Interviewer: The target is a PD(D/E)XK endonuclease domain-containing protein from Ktedonobacteraceae.

Target sequence: MLTRKVKNNTARKGEITETIVLAKLVELGYECLLPFGHDSRYDIAIDDGGKLIRVQCKTARYIEEIGCVHFPTVTTYARVGGKQHIRKGYKGQIEYFGVYCPDLGKVYLVPIEDAPEYEMTLRLQPTKNNQEKGVRWAKDYEV

Starting nanobody, numbered sequentially: QVQLVESGGGLVQPGRSLRLSCAASGYTIGISRTAWYRQAPGKQRELVASIFSNGEIYYADSVKGRFTISRDNGKNTVYLQMNSLKPEDTAVYYCNVDASDYWGQGTQVTVSS

Predicted starting complex, target first:
């Protein structure tokens, strides 16, 4: 009988996301590797025939009023004692974002080439102005 | 540590205007979606307006044409200009940034005759 549960905080959300993305990648048949230590810029690697494919996990939100899945594409650090943030993108460091949206129970695999500099939306609902060029549809990244 | 401070609320008559400010520290406003939410007594918190890092803006239908969200990256502040206020706009207004699910303490807006 299991009697202890941990609080669901920011670190726990990250652990849940990594676990779910890893499970999905394994279910899809990929050979997955985990980096050792705490300083890696990716959470999961896929060994694709000897080529290392680096995946950074992100927890997304579904914004129902707007009709999109939304997640950050940078890591932001605060300077100790300062008022400036240091932000880091992932270009050149990963190949994919592995995105879990708990609101929808869905996982997305997004190539870094498709990701804007700071944040990304994946549309579930049409835009109001009938413009569809350049739209990133959630269905196109869902795995 | 991220800190958000809302200000600019108050008691005003219908048809008047208020400008809310959300000043951020420990976080750079322009790198993520910033949103204004409001919560009236006994109601669920609702989205009022959002501004994304690329400048795209969303407004709830109930405030479209009356409210304007804007951002001043130099002051690390997001604003909500609220014109033509109605009693139905009475609520505590909160700003929210996506980065750590951080919320301010809120600022009260009361629109009453």
């Amino acid at each position: 009988m299991l009697t202890r549960k941990v609080k669901n905080n920011t670190a726990r959300k990250g652990e849940i996301t990594e676990t779910i993305v890893l499970a999905k990648l394994v279910e899809l048949g990929y050979e997955c590797l985990l980096p050792f230590g705490h300083d890696s810029r990716y959470d999961i690697a896929i060994d694709d025939g000897g080529k290392l494919i680096r995946v950074q996990c992100k927890t997304a939100r579904y914004i129902e009023e707007i009709g999109c899945v939304h997640f950050p594409t940078v890591t932001t650090y605060a300077r100790v004692g300062g008022k400036q943030h240091i932000r880091k993108g992932y270009k050149g460091q990963i190949e994919y974002f592995g995105v879990y949206c708990p609101d929808l129970g869905k996982v997305y695999l997004v190539p870094i080439e498709d990701a804007p500099e700071y944040e990304m939306t994946l549309r579930l609902q049409p835009t109001k102005n009938n413009q569809e060029k350049g739209v990133r549809w959630a269905k196109d990244y869902e795995v | 540590q991220v800190q958000l401070v809302e200000s600019g609320g108050g008691l005003v008559q219908p048809g008047r205007s208020l400008r809310l400010s959300c000043a951020a520290s420990g976080y750079t406003i322009g790198i993520s979606r910033t949103a204004w939410y409001r919560q009236a007594p006994g109601k669920q918190r609702e989205l009022v307006a959002s501004i994304f890092s690329n400048g795209e803006i969303y407004y709830a239908d109930s405030v479209k044409g009356r409210f304007t969200i804007s951002r001043d990256n130099g002051k690390n502040t997001v604003y909500l200009q609220m014109n033509s206020l109605k009693p139905e706009d009475t609520a505590v207004y909160y700003c929210n940034v996506d980065a750590s699910d951080y919320w301010g303490q809120g600022t009260q807006v009361t629109v009453s005759s």

Designer: None of these binders has been made or tested; structures and binding effects alike are computed.

Interviewer: Can the binder swaps T28->I and G30->S be regarded as beneficial?

Designer: No, they are predicted to be very detrimental. In the starting CDR1 loop, T28 rests against target H85 and G30 grazes target Y118. The mutant has no reliable pose, so neither swap can be singled out.

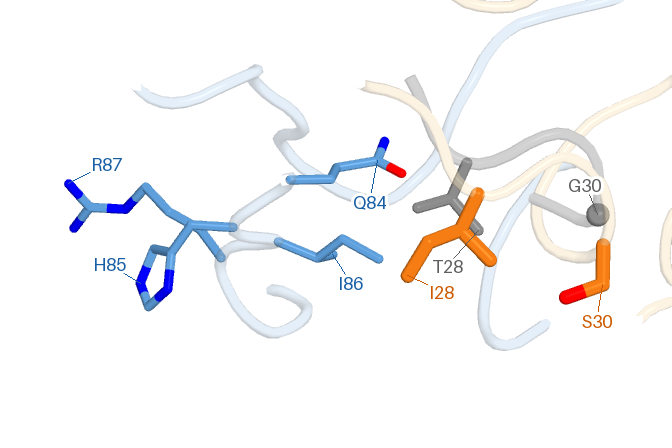
T28->I and G30->S near target H85 and R87, with old side chains gray, new ones orange and target residues blue. The close-ups each come from a single predicted structure, whose polar contacts are dashed; a bond that most other predictions lack is treated as absent in the text.

Interviewer: Give me a call on T28->D: keep, cut, or indifferent?

Designer: Keep; predicted binding improves. Aspartate preserves the packing on target H85 and adds a salt bridge to target R87. Pairing a negative charge with that arginine probably explains the gain. This becomes the best design so far.

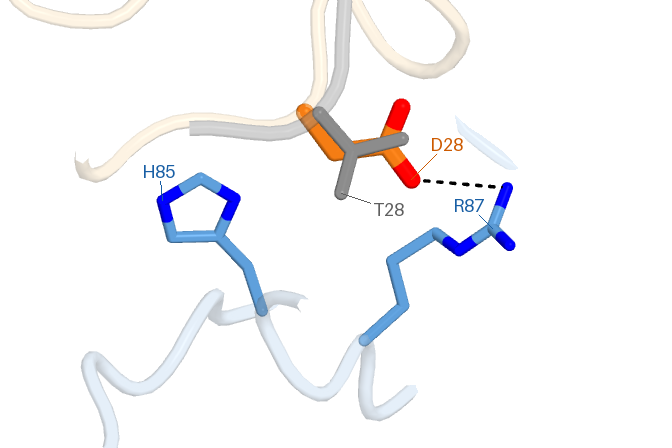
T28->D beside target H85 and R87.

Interviewer: What do D28->I, R33->Y, Y58->F and A99->F do to the strength of the complex?

Designer: They weaken it in the prediction, so none stays. Y33 and F99, in CDR3, both pack on target I63 and H70. But I28 cannot bridge to target R87, F58 loses contact with target K128, and the pose shifts, taking binder D98 off target H70. The lost salt bridge is one plausible cause.

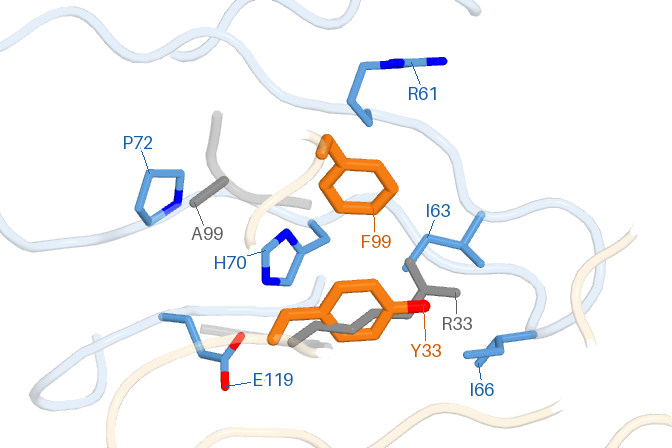
R33->Y and A99->F near target R61, I63 and H70.

Interviewer: Do G26->A, S50->A, Y58->I and D101->W weaken binding?

Designer: Yes, severely, according to the prediction. Beforehand, G26 makes a backbone hydrogen bond with target H85 and Y58 lies against target E65, I66 and K128, while S50 and D101 are marginal. Losing the broad ring at 58 may matter, but there is no dependable pose to check.

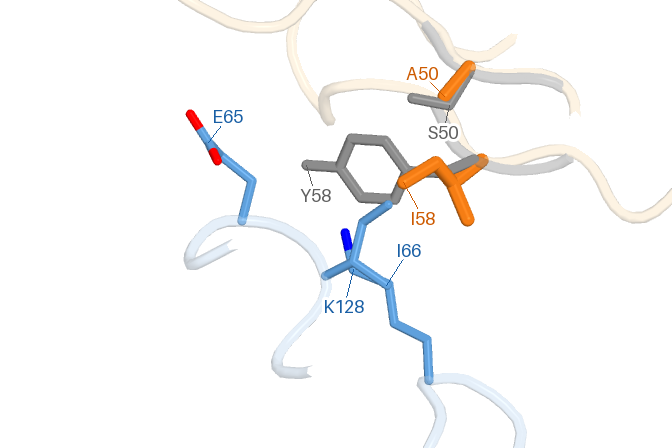
Y58->I and S50->A, overlaid on the earlier pose, near target E65, I66 and K128.

Interviewer: Do G26->Y, I31->N, R33->Y and A99->F strengthen or weaken the complex?

Designer: They strengthen the modelled complex, giving a new best design so far. Y26 reaches target G82 and pairs backbones with target H85. N31 trades isoleucine's packing on target R87 for a backbone hydrogen bond. Y33 makes only light contact but removes a positive charge near target R61, and F99 covers target R61, I63 and H70, where alanine made no steady contact.

The pose shifts: binder S32 gains a hydrogen bond to target R87, while D28 loses its salt bridge. The swaps at 33 and 99 also appeared in a weaker mutant, so the credit belongs to the combination.

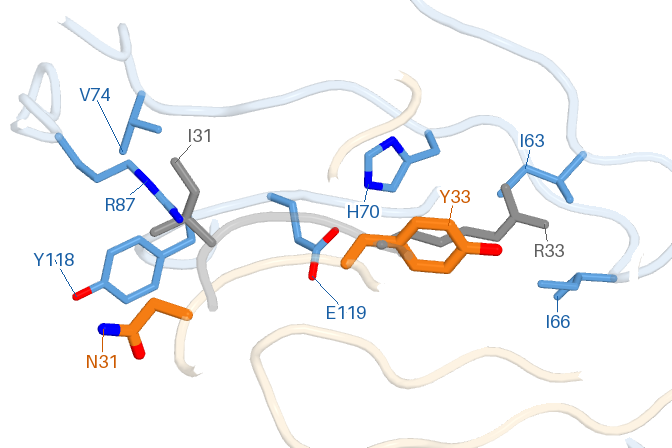
I31->N and R33->Y near target I63, H70, R87 and Y118.

Interviewer: Is the mutant with Y27->F and F52->Y better, worse, or the same as the best design so far?

Designer: Predicted to be far worse, with no trustworthy pose. Y27 ordinarily packs on target T76 and H85, and F52, in CDR2, sits among target I66, H70, E119 and T121. One ring loses a hydroxyl and the other gains one. Perhaps the site around 52 has no room for it, though either swap could be responsible.

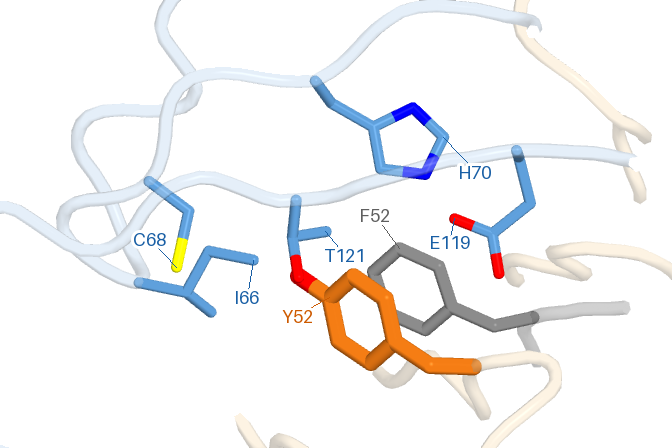
F52->Y among target I66, H70, E119 and T121.

Interviewer: Can Y27->S, F52->R, S53->F and F99->D be regarded as beneficial?

Designer: No, they are expected to be highly detrimental, and no convincing pose emerges. The packing rings at 27, 52 and 99 give way to polar or charged groups, and position 53 loses the hydroxyl that bonds to target E119. Any of those losses could contribute.

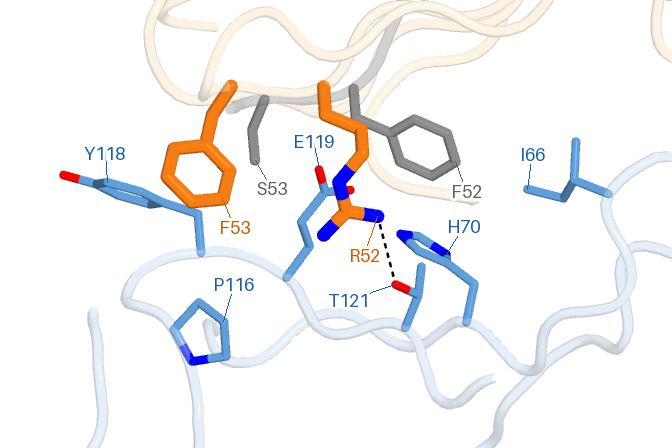
F52->R and S53->F near target H70, Y118 and E119.

Interviewer: Your call on Y26->G with T34->M: keep, cut, or indifferent?

Designer: Indifferent; computed binding is flat, and the design stays unchanged. Glycine gives up the contact with target G82 but retains the backbone pairing with target H85, suggesting the ring is dispensable. Neither residue at 34 steadily touches the target.

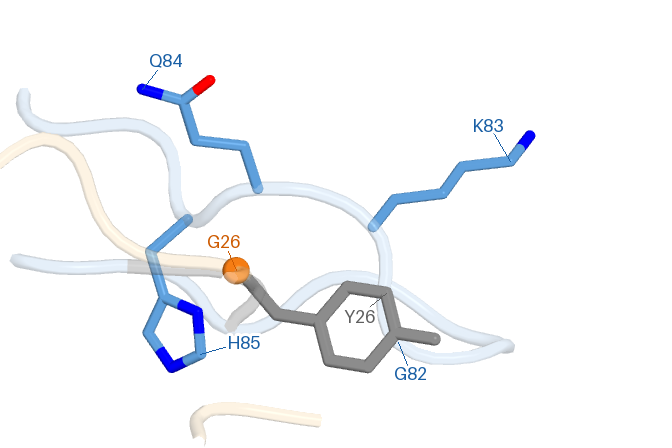
Y26->G beside target G82 and H85.

Interviewer: What do Y26->G, D28->T, Y33->P and F99->A do to the complex?

Designer: They greatly weaken it in the model, leaving its pose uncertain. Glycine at 26 was just tolerated and D28 now only brushes the target, so I suspect the others. Alanine removes the ring lying on target R61, I63 and H70, and proline may distort the binder's backbone at 33.

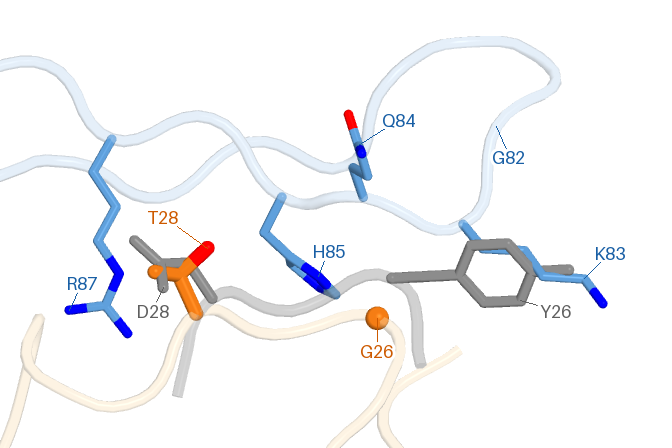
Y26->G and D28->T near target G82, H85 and R87.

Interviewer: Do Y27->N, S32->R, F52->Y and Y58->F weaken binding?

Designer: Yes, a large loss is predicted, without a credible pose. Arginine at 32 replaces a hydrogen-bond partner of target R87 with a like charge, and position 27 loses its ring. Tyrosine at 52 again appears in a much weaker mutant, but never alone.

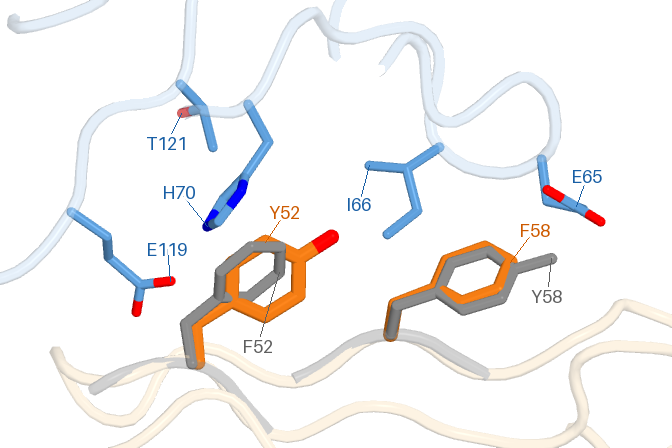
F52->Y and Y58->F, overlaid on the earlier pose, near target E65, I66 and H70.

Interviewer: Do D28->T, N31->I, Y33->R and F99->A strengthen or weaken the complex?

Designer: They are predicted to weaken it. All restore starting residues. R33 regains a backbone hydrogen bond to target E119, but A99 leaves its patch, and I31 packs on target R87 without bonding to it. As the pose shifts, binder S32 loses target R87 and Y26 loses its backbone pairing with target H85. These contacts seem to depend on one another.

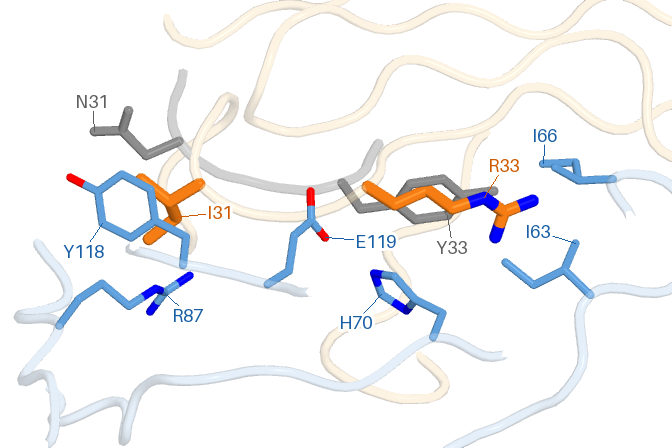
N31->I and Y33->R near target I63, R87, Y118 and E119.

Interviewer: Is F52->G better, worse, or the same?

Designer: Far worse by prediction, and the binder finds no reliable placement. Here the swap stands alone, so position 52 matters. Glycine removes the ring that fills the space among target I66, H70, E119 and T121, and may also loosen CDR2.

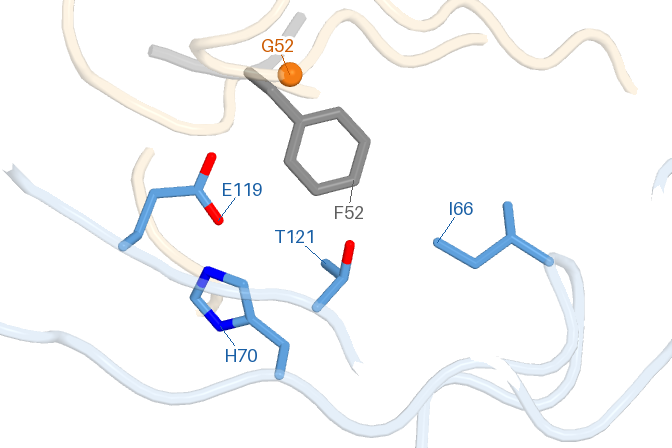
F52->G among target I66, H70, E119 and T121.

Interviewer: Can Y26->N be regarded as beneficial?

Designer: No, it looks inconsequential in the prediction, so tyrosine stays. Like glycine, asparagine drops the packing on target G82 and keeps the backbone bonds to target H85. The main chain appears to do the work here.

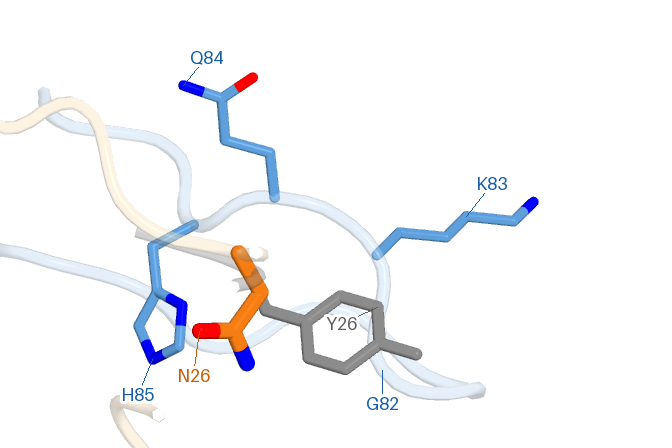
Y26->N beside target G82 and H85.

Interviewer: Keep, cut, or indifferent on S32->N with Y33->F?

Designer: Cut; predicted binding worsens sharply. N32 loses serine's hydrogen bond to target R87, Y26 loses its backbone pairing, and F99 leaves target I63. Yet F33 packs on target I63 and H70, and D28 regains its salt bridge. The contacts don't fully explain so large a drop.

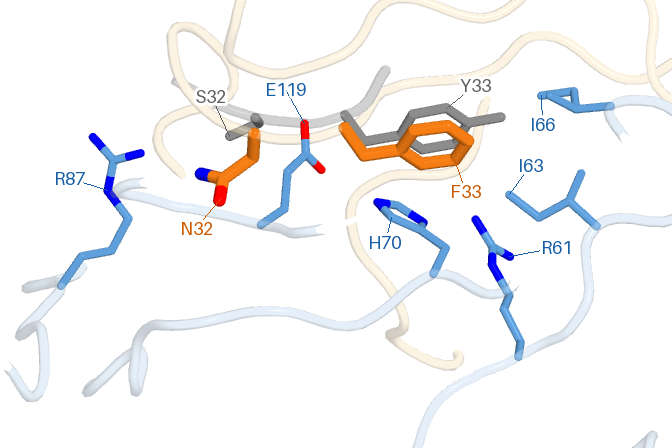
Y33->F and S32->N near target I63, H70, R87 and E119.

Interviewer: What do Y26->L and Y58->W do to the strength of the complex?

Designer: They strengthen it in the model, making this the best design so far. Leucine keeps the backbone pairing with target H85 and extends the packing from target G82 to K83. Tryptophan meets target E65 and I66 just as tyrosine did, but with a broader ring. Either could supply useful nonpolar surface; their effects aren't separated.

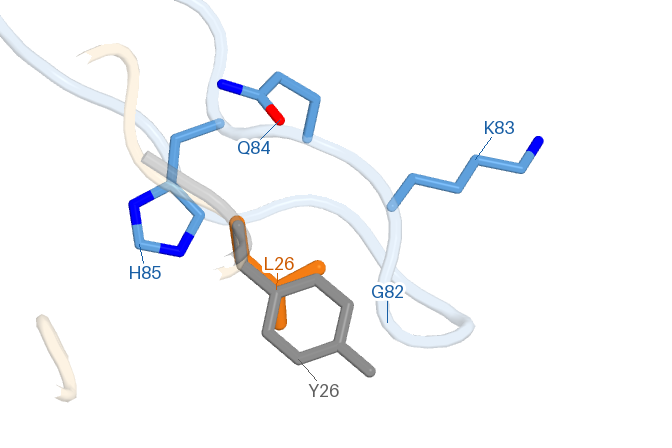
Y26->L beside target G82, K83 and H85.

Interviewer: Do Y27->I, S32->Q, S53->Y and F99->N weaken binding?

Designer: Yes, in the prediction they do. I27 loses target T76, Q32 touches target R87 without a hydrogen bond, and Y53 loses serine's side-chain bond to target E119. N99 hydrogen-bonds to target R61 and H70 but abandons I63. Those new bonds, and a salt bridge from binder D101 to target K13, apparently don't compensate.

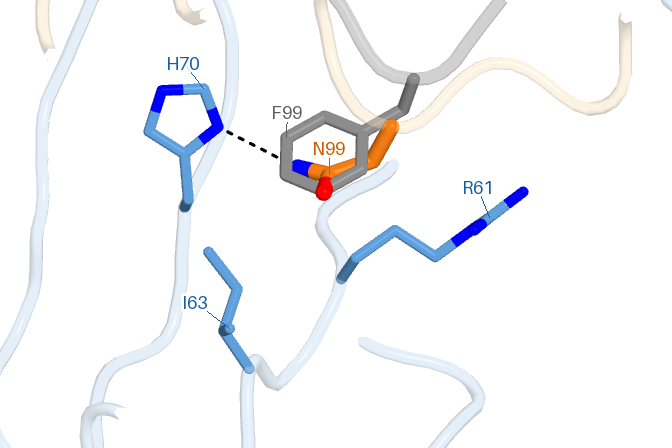
F99->N beside target R61, I63 and H70.

Interviewer: Which design is best overall?

Designer: The one carrying G26->L, T28->D, I31->N, R33->Y, Y58->W and A99->F. It is predicted to bind far better than the start, with a confidently modelled interface.

Final sequence: QVQLVESGGGLVQPGRSLRLSCAASLYDIGNSYTAWYRQAPGKQRELVASIFSNGEIWYADSVKGRFTISRDNGKNTVYLQMNSLKPEDTAVYYCNVDFSDYWGQGTQVTVSS

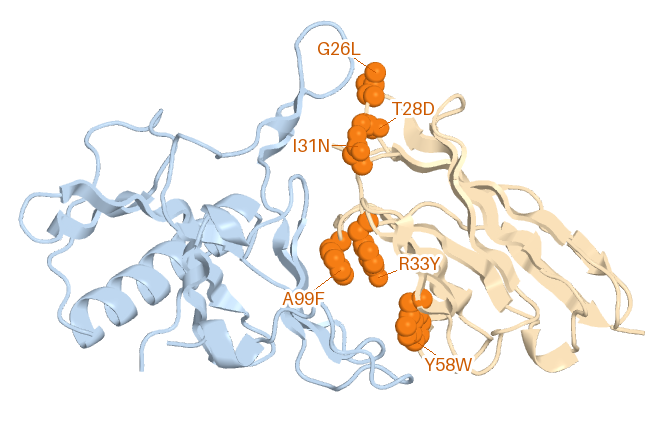
The final complex, with the target pale blue, the binder pale orange and changed side chains as orange spheres.

Interviewer: What does this target want from a binder?

Designer: The predictions favor aromatic packing on the target's strands and neighboring loops. F52 against target I66, H70, E119 and T121 has the clearest support. From combined swaps, I infer a preference for F99 over target R61, I63 and H70, Y27 against target T76 and H85, and a large ring at 58, beside binder L47 on target E65 and I66.

They also favor small polar residues around target R87 and E119: N31 and S32 for the arginine, S53 for the glutamate. Aspartate at 28 helps early, although in the final model binder D98 supplies the salt bridge to target R87. Position 26 accepts varied side chains while its backbone pairs with target H85.

Avoid stripping the ring from 52, and be wary of adding a hydroxyl there, enlarging 32 or 53, or shrinking 27 or 99. Mutants with those changes are all predicted to bind worse, even when they gain contacts elsewhere.